Student: How does a binder grip a site made of loops, where greasy side chains lie among polar and charged ones?

Tutor: It has to cover the greasy parts while giving any buried polar group a partner. Here the site belongs to a Hyphomicrobium copper-binding protein of the plastocyanin/azurin family. All the structures and binding effects we discuss are computed, not measured.

Student: The target sequence is: MPKIKLSVVLVGLLQFALTAPTSAGEIARVTINQLAFSPSDIEAKVGDTVEWINGDFIDHTATAKTGEWDVTIVAGHSAQLRLTRAGSFSYFCRVHPNMTGTINVVAN

The starting nanobody is: QVQLVESGGGLVQAGGSLRLSCAASGSTFSKDIVGWYRQAPGKQRELVAAIYPDGRTGYADSVKGRFTLSRDNAKNTVYLQMNSLKPEDTAVYYCNVLGDDDYWGQGTQVTVSS

The two are predicted to dock like this:
């Protein structure tokens, strides 16, 4: 039996995977190091996802001041939040209330 | 009112060891995450080690393998064992209960000479 072209498709599937993630919503990345969100202020669109990447060795949260979300980001891991509503959202870490940030979400 | 008292600092040769203590009066550490911070002249205060109420510990990469946290809840005290000290460890060391960033003790000076 001749080898199936599916082994060549593996390269093509990688190329499709690289193009597919950019066609829906954007991922806005916020890193956490030394008890700080970086960048502390971001702009995003409805349908985008925020990814917090915790580079600290302690757990943190991203908790909306108005209560819309409360995301736990385990030490050395990441967590995501899909943005579904336009607005300006201030947030903080429940463990470190002076650890703050803002997500400005614009309509599409 | 809670006061955190740091002690155990001093002058030590490179490669040496020190043990720092963090004691609180008027409250308990039993439910709190306790962190050790350091601040060198002209630098921002940085978190270097933390211990959870259940005894889980975490360390910054710069001190991992050299520093060890422990806690004695009966004495309401947290200890930082610092081994294999380097000149770059020179700083004022502070302890604090995580979640209370406005309360800081006087700190304890650690000076590591070459």
């Amino acid at each position: 039996m001749p080898k199936i072209k599916l082994s060549v498709v593996l390269v093509g599937l990688l190329q499709f995977a690289l193009t597919a993630p950019t066609s829906a919503g954007e991922i806005a990345r916020v890193t956490i190091n030394q008890l700080a969100f970086s960048p502390s202020d971001i702009e995003a669109k409805v349908g985008d996802t925020v990814e917090w990447i915790n580079g600290d060795f302690i757990d943190h949260t991203a908790t909306a001041k108005t209560g819309e979300w409360d995301v736990t980001i385990v030490a050395g891991h990441s967590a995501q939040l899909r943005l579904t509503r336009a607005g300006s959202f201030s947030y903080f870490c429940r463990v470190h209330p002076n650890m703050t940030g803002t997500i400005n979400v614009v309509a599409n | 009112q809670v006061q955190l008292v740091e002690s155990g600092g001093g002058l030590v040769q490179a490669g040496g060891s020190l043990r720092l203590s963090c004691a609180a009066s008027g409250s308990t550490f039993s439910k709190d995450i306790v962190g050790w911070y350091r601040q060198a002249p002209g630098k921002q205060r940085e978190l270097v080690a933390a211990i959870y109420p259940d005894g889980r510990t975490g360390y910054a990469d710069s001190v991992k393998g050299r520093f060890t946290l422990s806690r004695d809840n009966a004495k309401n005290t947290v200890y930082l064992q610092m081994n294999s000290l380097k000149p770059e460890d020179t700083a004022v060391y502070y302890c604090n209960v995580l979640g209370d960033d406005d309360y800081w003790g006087q700190g304890t000076q650690v000076t590591v000479s070459s």

Numbering each chain sequentially, without an antibody scheme, where do they meet?

Tutor: The nanobody's framework puts Tyr37 on target Leu35, and Leu47 and Ala60 on target Phe57, with a backbone hydrogen bond between Leu47 and target Gln34. CDR2 faces target Ile58 and Asp59, and CDR3 faces target Val95 and His96. This design is our first template, the best so far, on which each candidate's mutations are made.

Student: In CDR2, Ala50 grazes target Phe57 and Ile58, and Tyr59 grazes Phe57. CDR3's Asp101 brushes target His96 and Asn98. Do Ala50 to Gly, Tyr59 to Phe and Asp101 to Asn cost us binding?

Tutor: Yes, predicted binding falls sharply, and no reliable pose emerges. The mutations remove a methyl, a hydroxyl and a charge, and we cannot tell which matters.

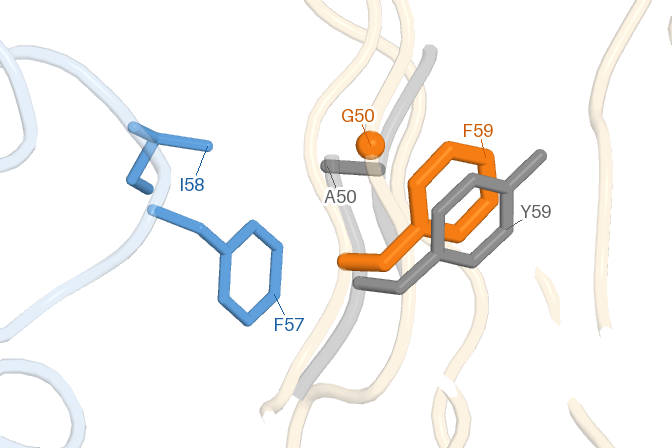
Ala50 to Gly and Tyr59 to Phe beside target Phe57 and Ile58, with old side chains gray, new ones orange and target residues blue. These views use one predicted model apiece and draw its polar contacts as dashes; the discussion ignores those that don't recur across predictions.

Student: CDR2's Tyr52 rests on target Ile58 and hydrogen-bonds to the backbone of target Asp59. If the template acquires Tyr52 to Leu with Asp101 to Asn, which way does binding move?

Tutor: Far downward, the prediction says, with no settled pose. Leucine cannot make that hydrogen bond, though Asp101 to Asn is also a suspect.

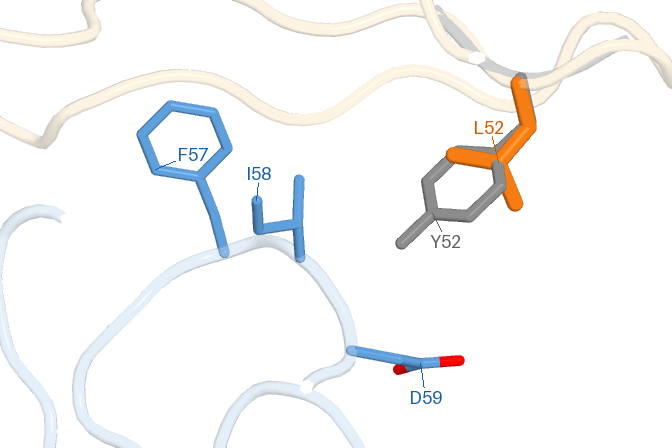
Tyr52 to Leu, overlaid on the template's pose, near target Phe57, Ile58 and Asp59.

Student: In CDR3, Gly99 makes a backbone hydrogen bond with target Val95, and Asp102 skims target Asn98. Is a candidate with Gly99 to Tyr and Asp102 to Glu a weaker or stronger partner?

Tutor: Stronger, as modelled, and it becomes the template. Tyr99 lightly touches target Val95 and Pro97, while Glu102 has no lasting contact. The ring may shelter that nonpolar patch, but such light contacts hardly explain the gain.

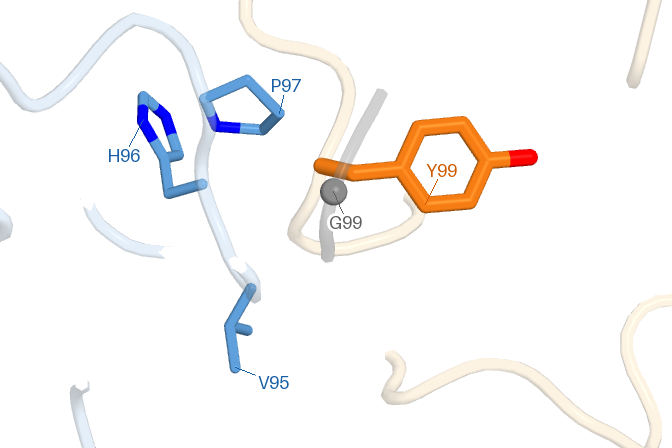
Gly99 to Tyr beside target Val95, His96 and Pro97.

Student: Take those same residues, Tyr52 on target Ile58, Tyr59 near Phe57 and Tyr99 near Pro97. Would Tyr52 to Glu, Tyr59 to Leu and Tyr99 to Ile leave binding unaffected?

Tutor: No, predicted binding drops steeply. Ile99 packs against target Val95, Tyr37 gains packing on target Leu35, and Leu59 still grazes Phe57. But Glu52 has no steady contact, Arg56 loses its salt bridge to target Asp59, and Leu98 leaves Ile58. The two acids may repel each other.

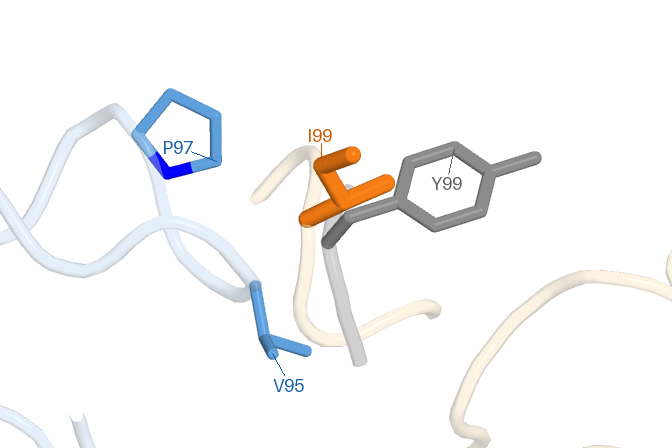
Tyr99 to Ile beside target Val95 and Pro97.

Student: CDR2's Gly58 just reaches target Phe57. Does Gly58 to Trp, with Tyr52 to Leu beside target Ile58, cost anything?

Tutor: Yes, a great deal of predicted binding, and the pose is uncertain. Tryptophan may not fit where glycine sits, but losing Tyr52 could be enough.

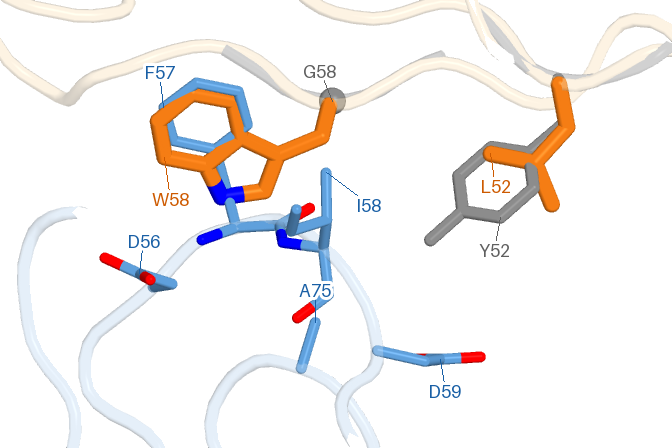
Tyr52 to Leu and Gly58 to Trp, overlaid on the template's pose, near target Phe57, Ile58 and Asp59.

Student: In CDR1, Thr28 has no steady contact and Ile33 brushes target Val95. Where do Thr28 to Asp and Ile33 to Leu, plus Tyr59 to Leu beside target Phe57, move binding?

Tutor: Upward, most likely, so all three enter the template. Leu33 lightly touches both target Ile58 and Val95, Leu59 grazes Phe57, and Asp28 stays unengaged. Leu33 may fit better between the two greasy side chains, though its contribution is not isolated.

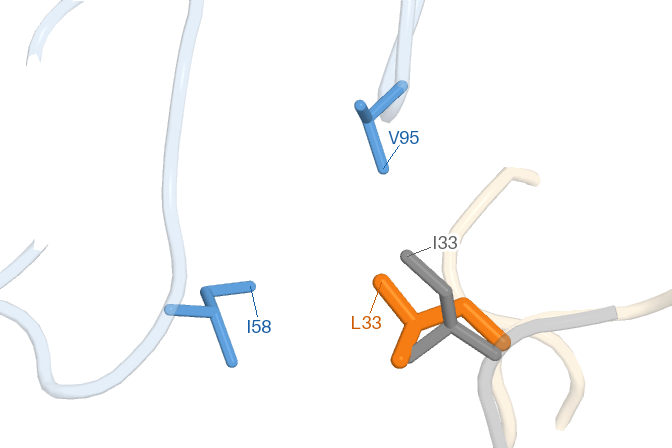
Ile33 to Leu beside target Ile58 and Val95.

Student: With Leu33 there and Gly58 by target Phe57, is a candidate with Leu33 to Glu and Gly58 to Ala weaker or stronger?

Tutor: Much weaker, by prediction. Ala58 packs on Phe57 and Glu33 skims target Val95 and His96, but Tyr52 loses both its contacts and Leu98 leaves Ile58. A charge among greasy residues, or the extra methyl, may shift the binder.

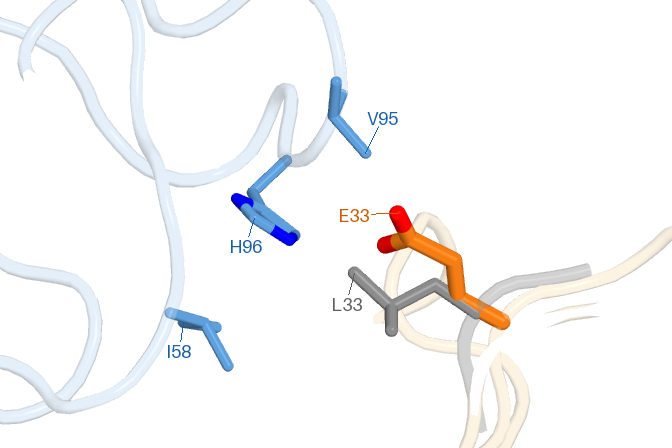
Leu33 to Glu beside target Ile58, Val95 and His96.

Student: Gly58 and Leu59 both graze target Phe57. Would Gly58 to Ile and Leu59 to Tyr leave binding unchanged?

Tutor: No, computed binding falls a long way, without a trustworthy pose. Earlier templates accommodate Tyr59, so crowding by the branched Ile58 is the likelier cause.

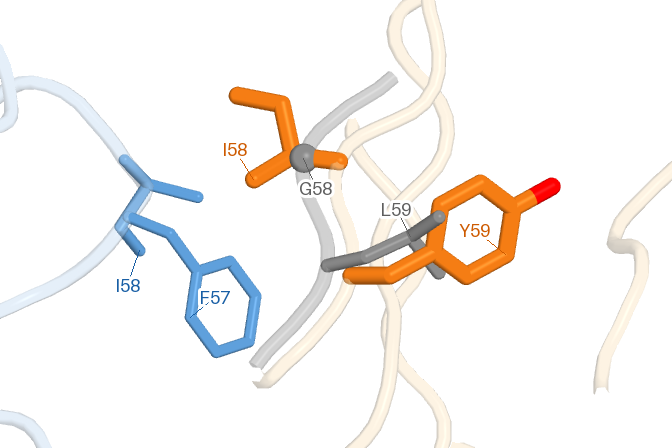
Gly58 to Ile and Leu59 to Tyr beside target Phe57 and Ile58.

Student: Ala50 lies lightly against target Phe57 and Ile58, and Tyr99 against target Val95, His96 and Pro97. Is there a cost to Ala50 to Val with Tyr99 to Trp?

Tutor: Yes, a large predicted one. Val50 packs on both its neighbors, but Trp99 only brushes Pro97, and Leu98 comes off Ile58. Added bulk at either position may hold the surfaces apart.

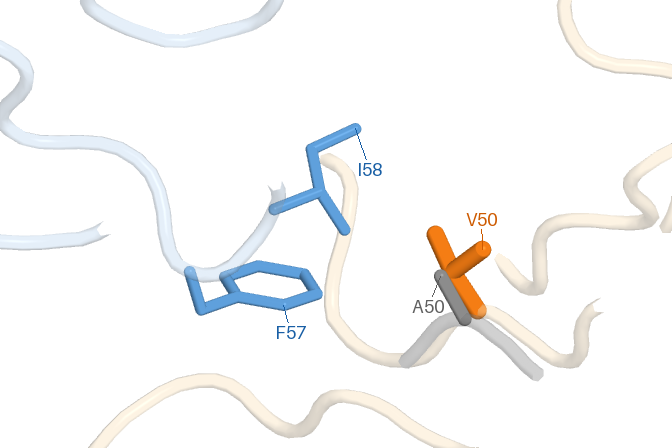
Ala50 to Val beside target Phe57 and Ile58.

Student: CDR2's Arg56 pairs with target Asp59, Leu59 grazes target Phe57, and Asp101 now packs against and hydrogen-bonds to target Asn98. Which way do Arg56 to Gln, Leu59 to Asn and Asp101 to Thr take binding?

Tutor: Downward, in the model. Thr101 keeps the hydrogen bond without the packing, and Asn59 still grazes Phe57. Gln56 has no steady partner, and Leu98 leaves Ile58. Removing either charge might contribute.

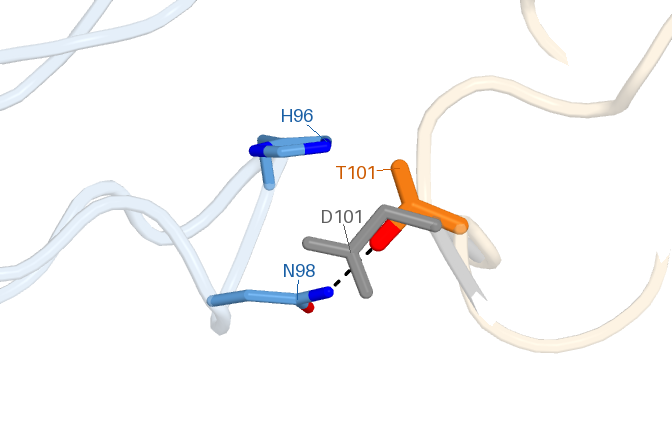
Asp101 to Thr beside target His96 and Asn98.

Student: CDR3's Leu98 rests on target Ile58 and has a backbone hydrogen bond with target His96. Does Leu98 to Phe, with Gly58 to Trp beside target Phe57, make a weaker or stronger partner?

Tutor: Far weaker, it appears, with no dependable predicted pose. Both candidates containing Trp58 fare this way, so Phe98 cannot be judged separately.

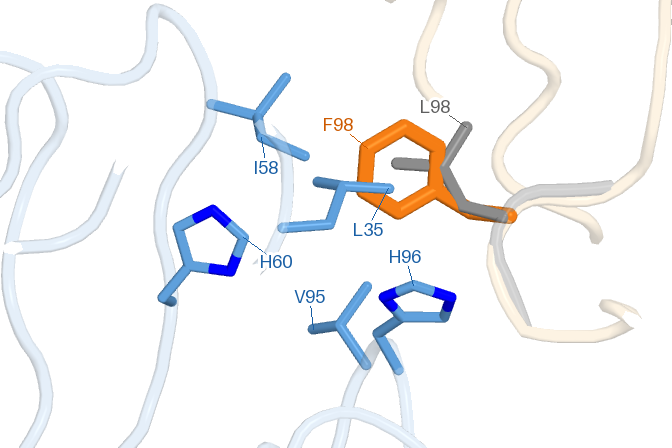
Leu98 to Phe, overlaid on the template's pose, near target Leu35, Ile58, Val95 and His96.

Student: Leu33 borders target Ile58 and Val95, and Leu59 borders target Phe57. Is binding indifferent to Leu33 to Asn with Leu59 to Thr?

Tutor: No, it is predicted to drop heavily, and no clear pose forms. Both mutations put polar groups beside nonpolar ones, which probably repays little for the water they shed.

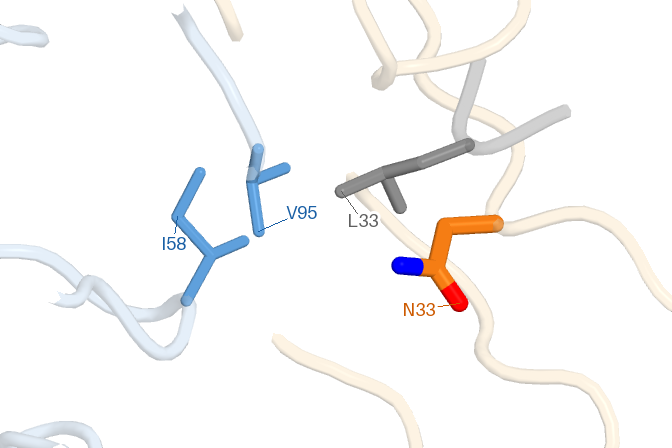
Leu33 to Asn beside target Ile58 and Val95.

Student: Leu33 and Tyr52 both touch target Ile58, and Asp101 holds target Asn98. Do Leu33 to Met, Tyr52 to Arg and Asp101 to His cost binding?

Tutor: Yes, the predicted loss is large and the pose unresolved. Arginine could in principle pair with target Asp59, but may replace the ring's packing poorly. The other mutations could share the blame.

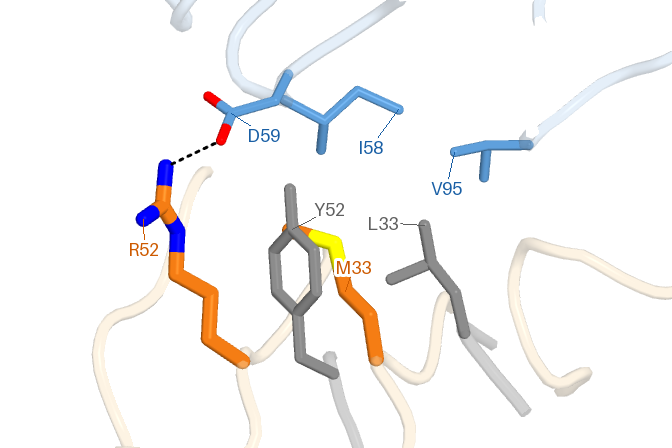
Tyr52 to Arg and Leu33 to Met near target Ile58, Asp59 and Val95.

Student: Tyr52 and Arg56 both engage target Asp59. Which way does binding go with Tyr52 to Lys and Arg56 to Asn?

Tutor: Down, most likely. Lys52 only brushes Asp59, Asn56 makes no lasting contact, and Leu98 slips off target Ile58. Moving the positive charge apparently does not make up for what is removed.

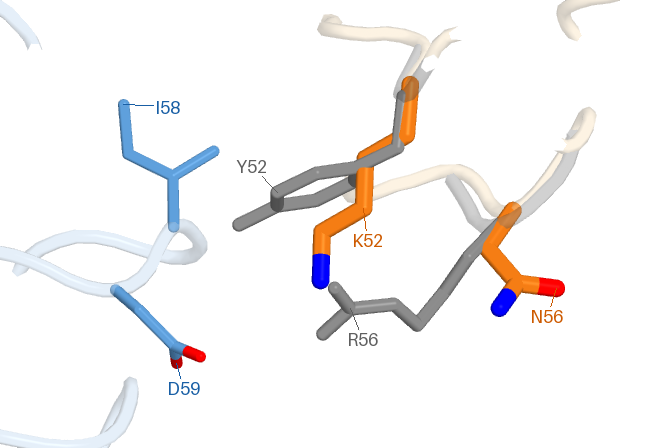
Tyr52 to Lys and Arg56 to Asn beside target Ile58 and Asp59.

Student: Tyr52 covers target Ile58, and Tyr99 skirts target Val95 through Pro97. Is a candidate with Tyr52 to Asn and Tyr99 to Ala weaker or stronger?

Tutor: Much weaker, as computed. Asn52 has no steady contact, Ala99 just reaches Val95 and Pro97, and Leu98 loses Ile58. Smaller side chains probably leave both patches poorly covered.

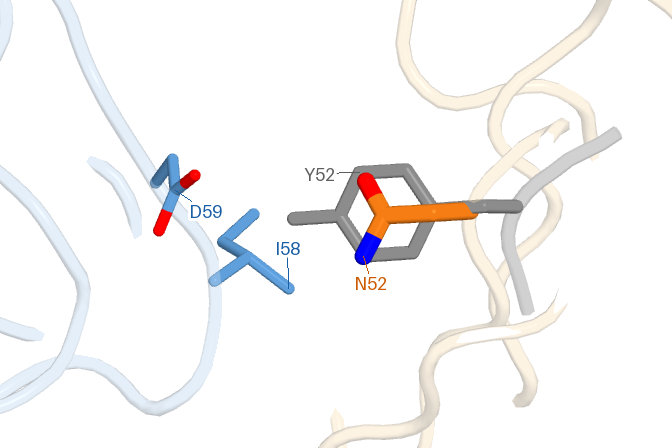
Tyr52 to Asn beside target Ile58 and Asp59.

Student: With Tyr99 near target Pro97 and Asp101 bonded to target Asn98, would Tyr99 to Phe and Asp101 to Tyr leave binding as it is?

Tutor: No, predicted binding drops. Phe99 packs against target Val95 and Pro97, but Tyr101 only skims Asn98, and Leu98 leaves Ile58. The lost hydrogen bond may outweigh the new packing.

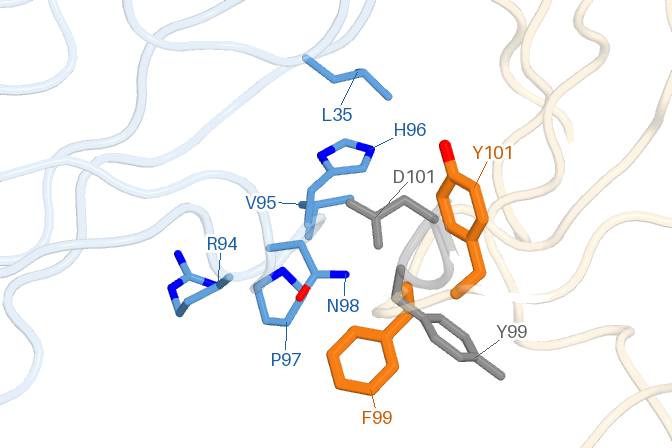
Tyr99 to Phe and Asp101 to Tyr beside target Val95, His96, Pro97 and Asn98.

Student: Ala50 grazes target Phe57 and Ile58, next to where Tyr52 packs. Do Ala50 to Phe and Tyr52 to Val carry a cost?

Tutor: Yes, a severe one in the prediction, with no convincing pose. A ring may crowd position 50, while valine lacks tyrosine's reach and hydroxyl.

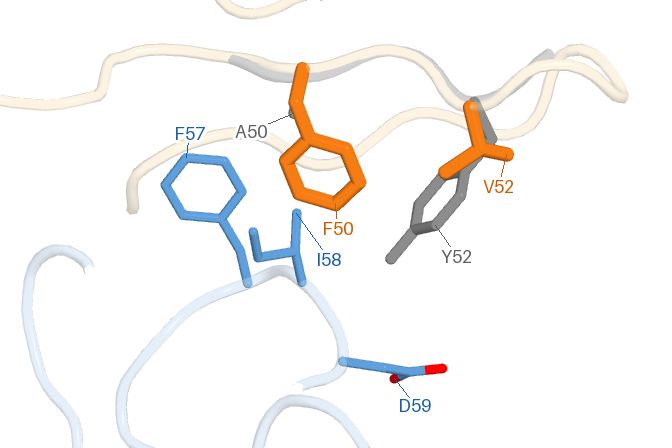
Ala50 to Phe and Tyr52 to Val, overlaid on the template's pose, near target Phe57, Ile58 and Asp59.

Student: Arg56 forms its salt bridge with target Asp59, and Tyr99 brushes target Val95 through Pro97. Where do Arg56 to Lys and Tyr99 to Phe move binding?

Tutor: Upward, by prediction, giving a new template. Phe99 packs on Pro97, and Asp101 shifts its packing from target Asn98 to His96, gaining a hydrogen bond there. Lys56 has no steady contact and Leu98 leaves Ile58, so neither old contact seems essential. Phe99 may work best with Asp101 retained, though Lys56 could contribute.

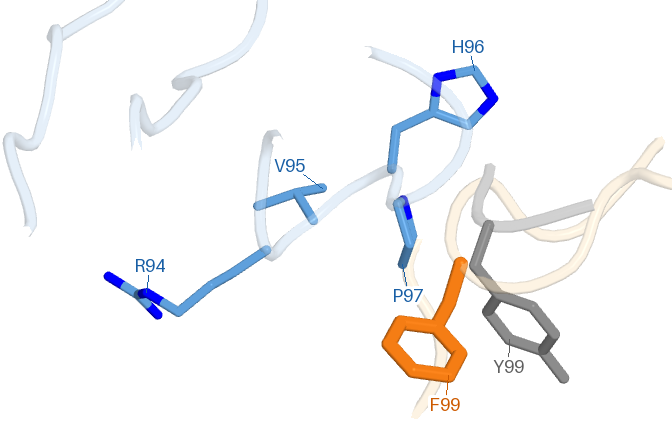
Tyr99 to Phe beside target Arg94, Val95, His96 and Pro97.

Student: Which design comes out best overall?

Tutor: That one, carrying Asp28, Leu33, Lys56, Leu59, Phe99 and Glu102. Its predicted binding is far better than the start's, with moderate confidence in the interface.

Its sequence is: QVQLVESGGGLVQAGGSLRLSCAASGSDFSKDLVGWYRQAPGKQRELVAAIYPDGKTGLADSVKGRFTLSRDNAKNTVYLQMNSLKPEDTAVYYCNVLFDDEYWGQGTQVTVSS

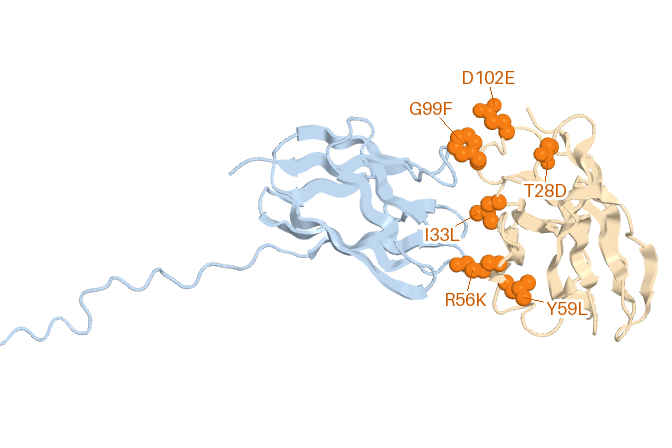
The final complex, with the target pale blue, the binder pale orange and side chains that differ from the start as orange spheres.

Student: So what does this target want from a binder?

Tutor: The predictions favor a nonpolar framework surface, with Tyr37, Leu47 and Ala60 covering target Leu35 and Phe57, and Leu47's backbone bonded to target Gln34. They favor tyrosine at binder position 52, packing on target Ile58 and bonding to the backbone of target Asp59. In CDR3, they favor phenylalanine at 99 against target Pro97, and aspartate at 101 bonding to target His96 and Asn98.

They disfavor candidates that replace Tyr52 or Asp101, alter the small Ala50 or Gly58, or make position 33 polar. Each of those mutations comes with others, so these warnings are inferences. Extra packing at one position is no guarantee of better predicted binding when contacts nearby are lost.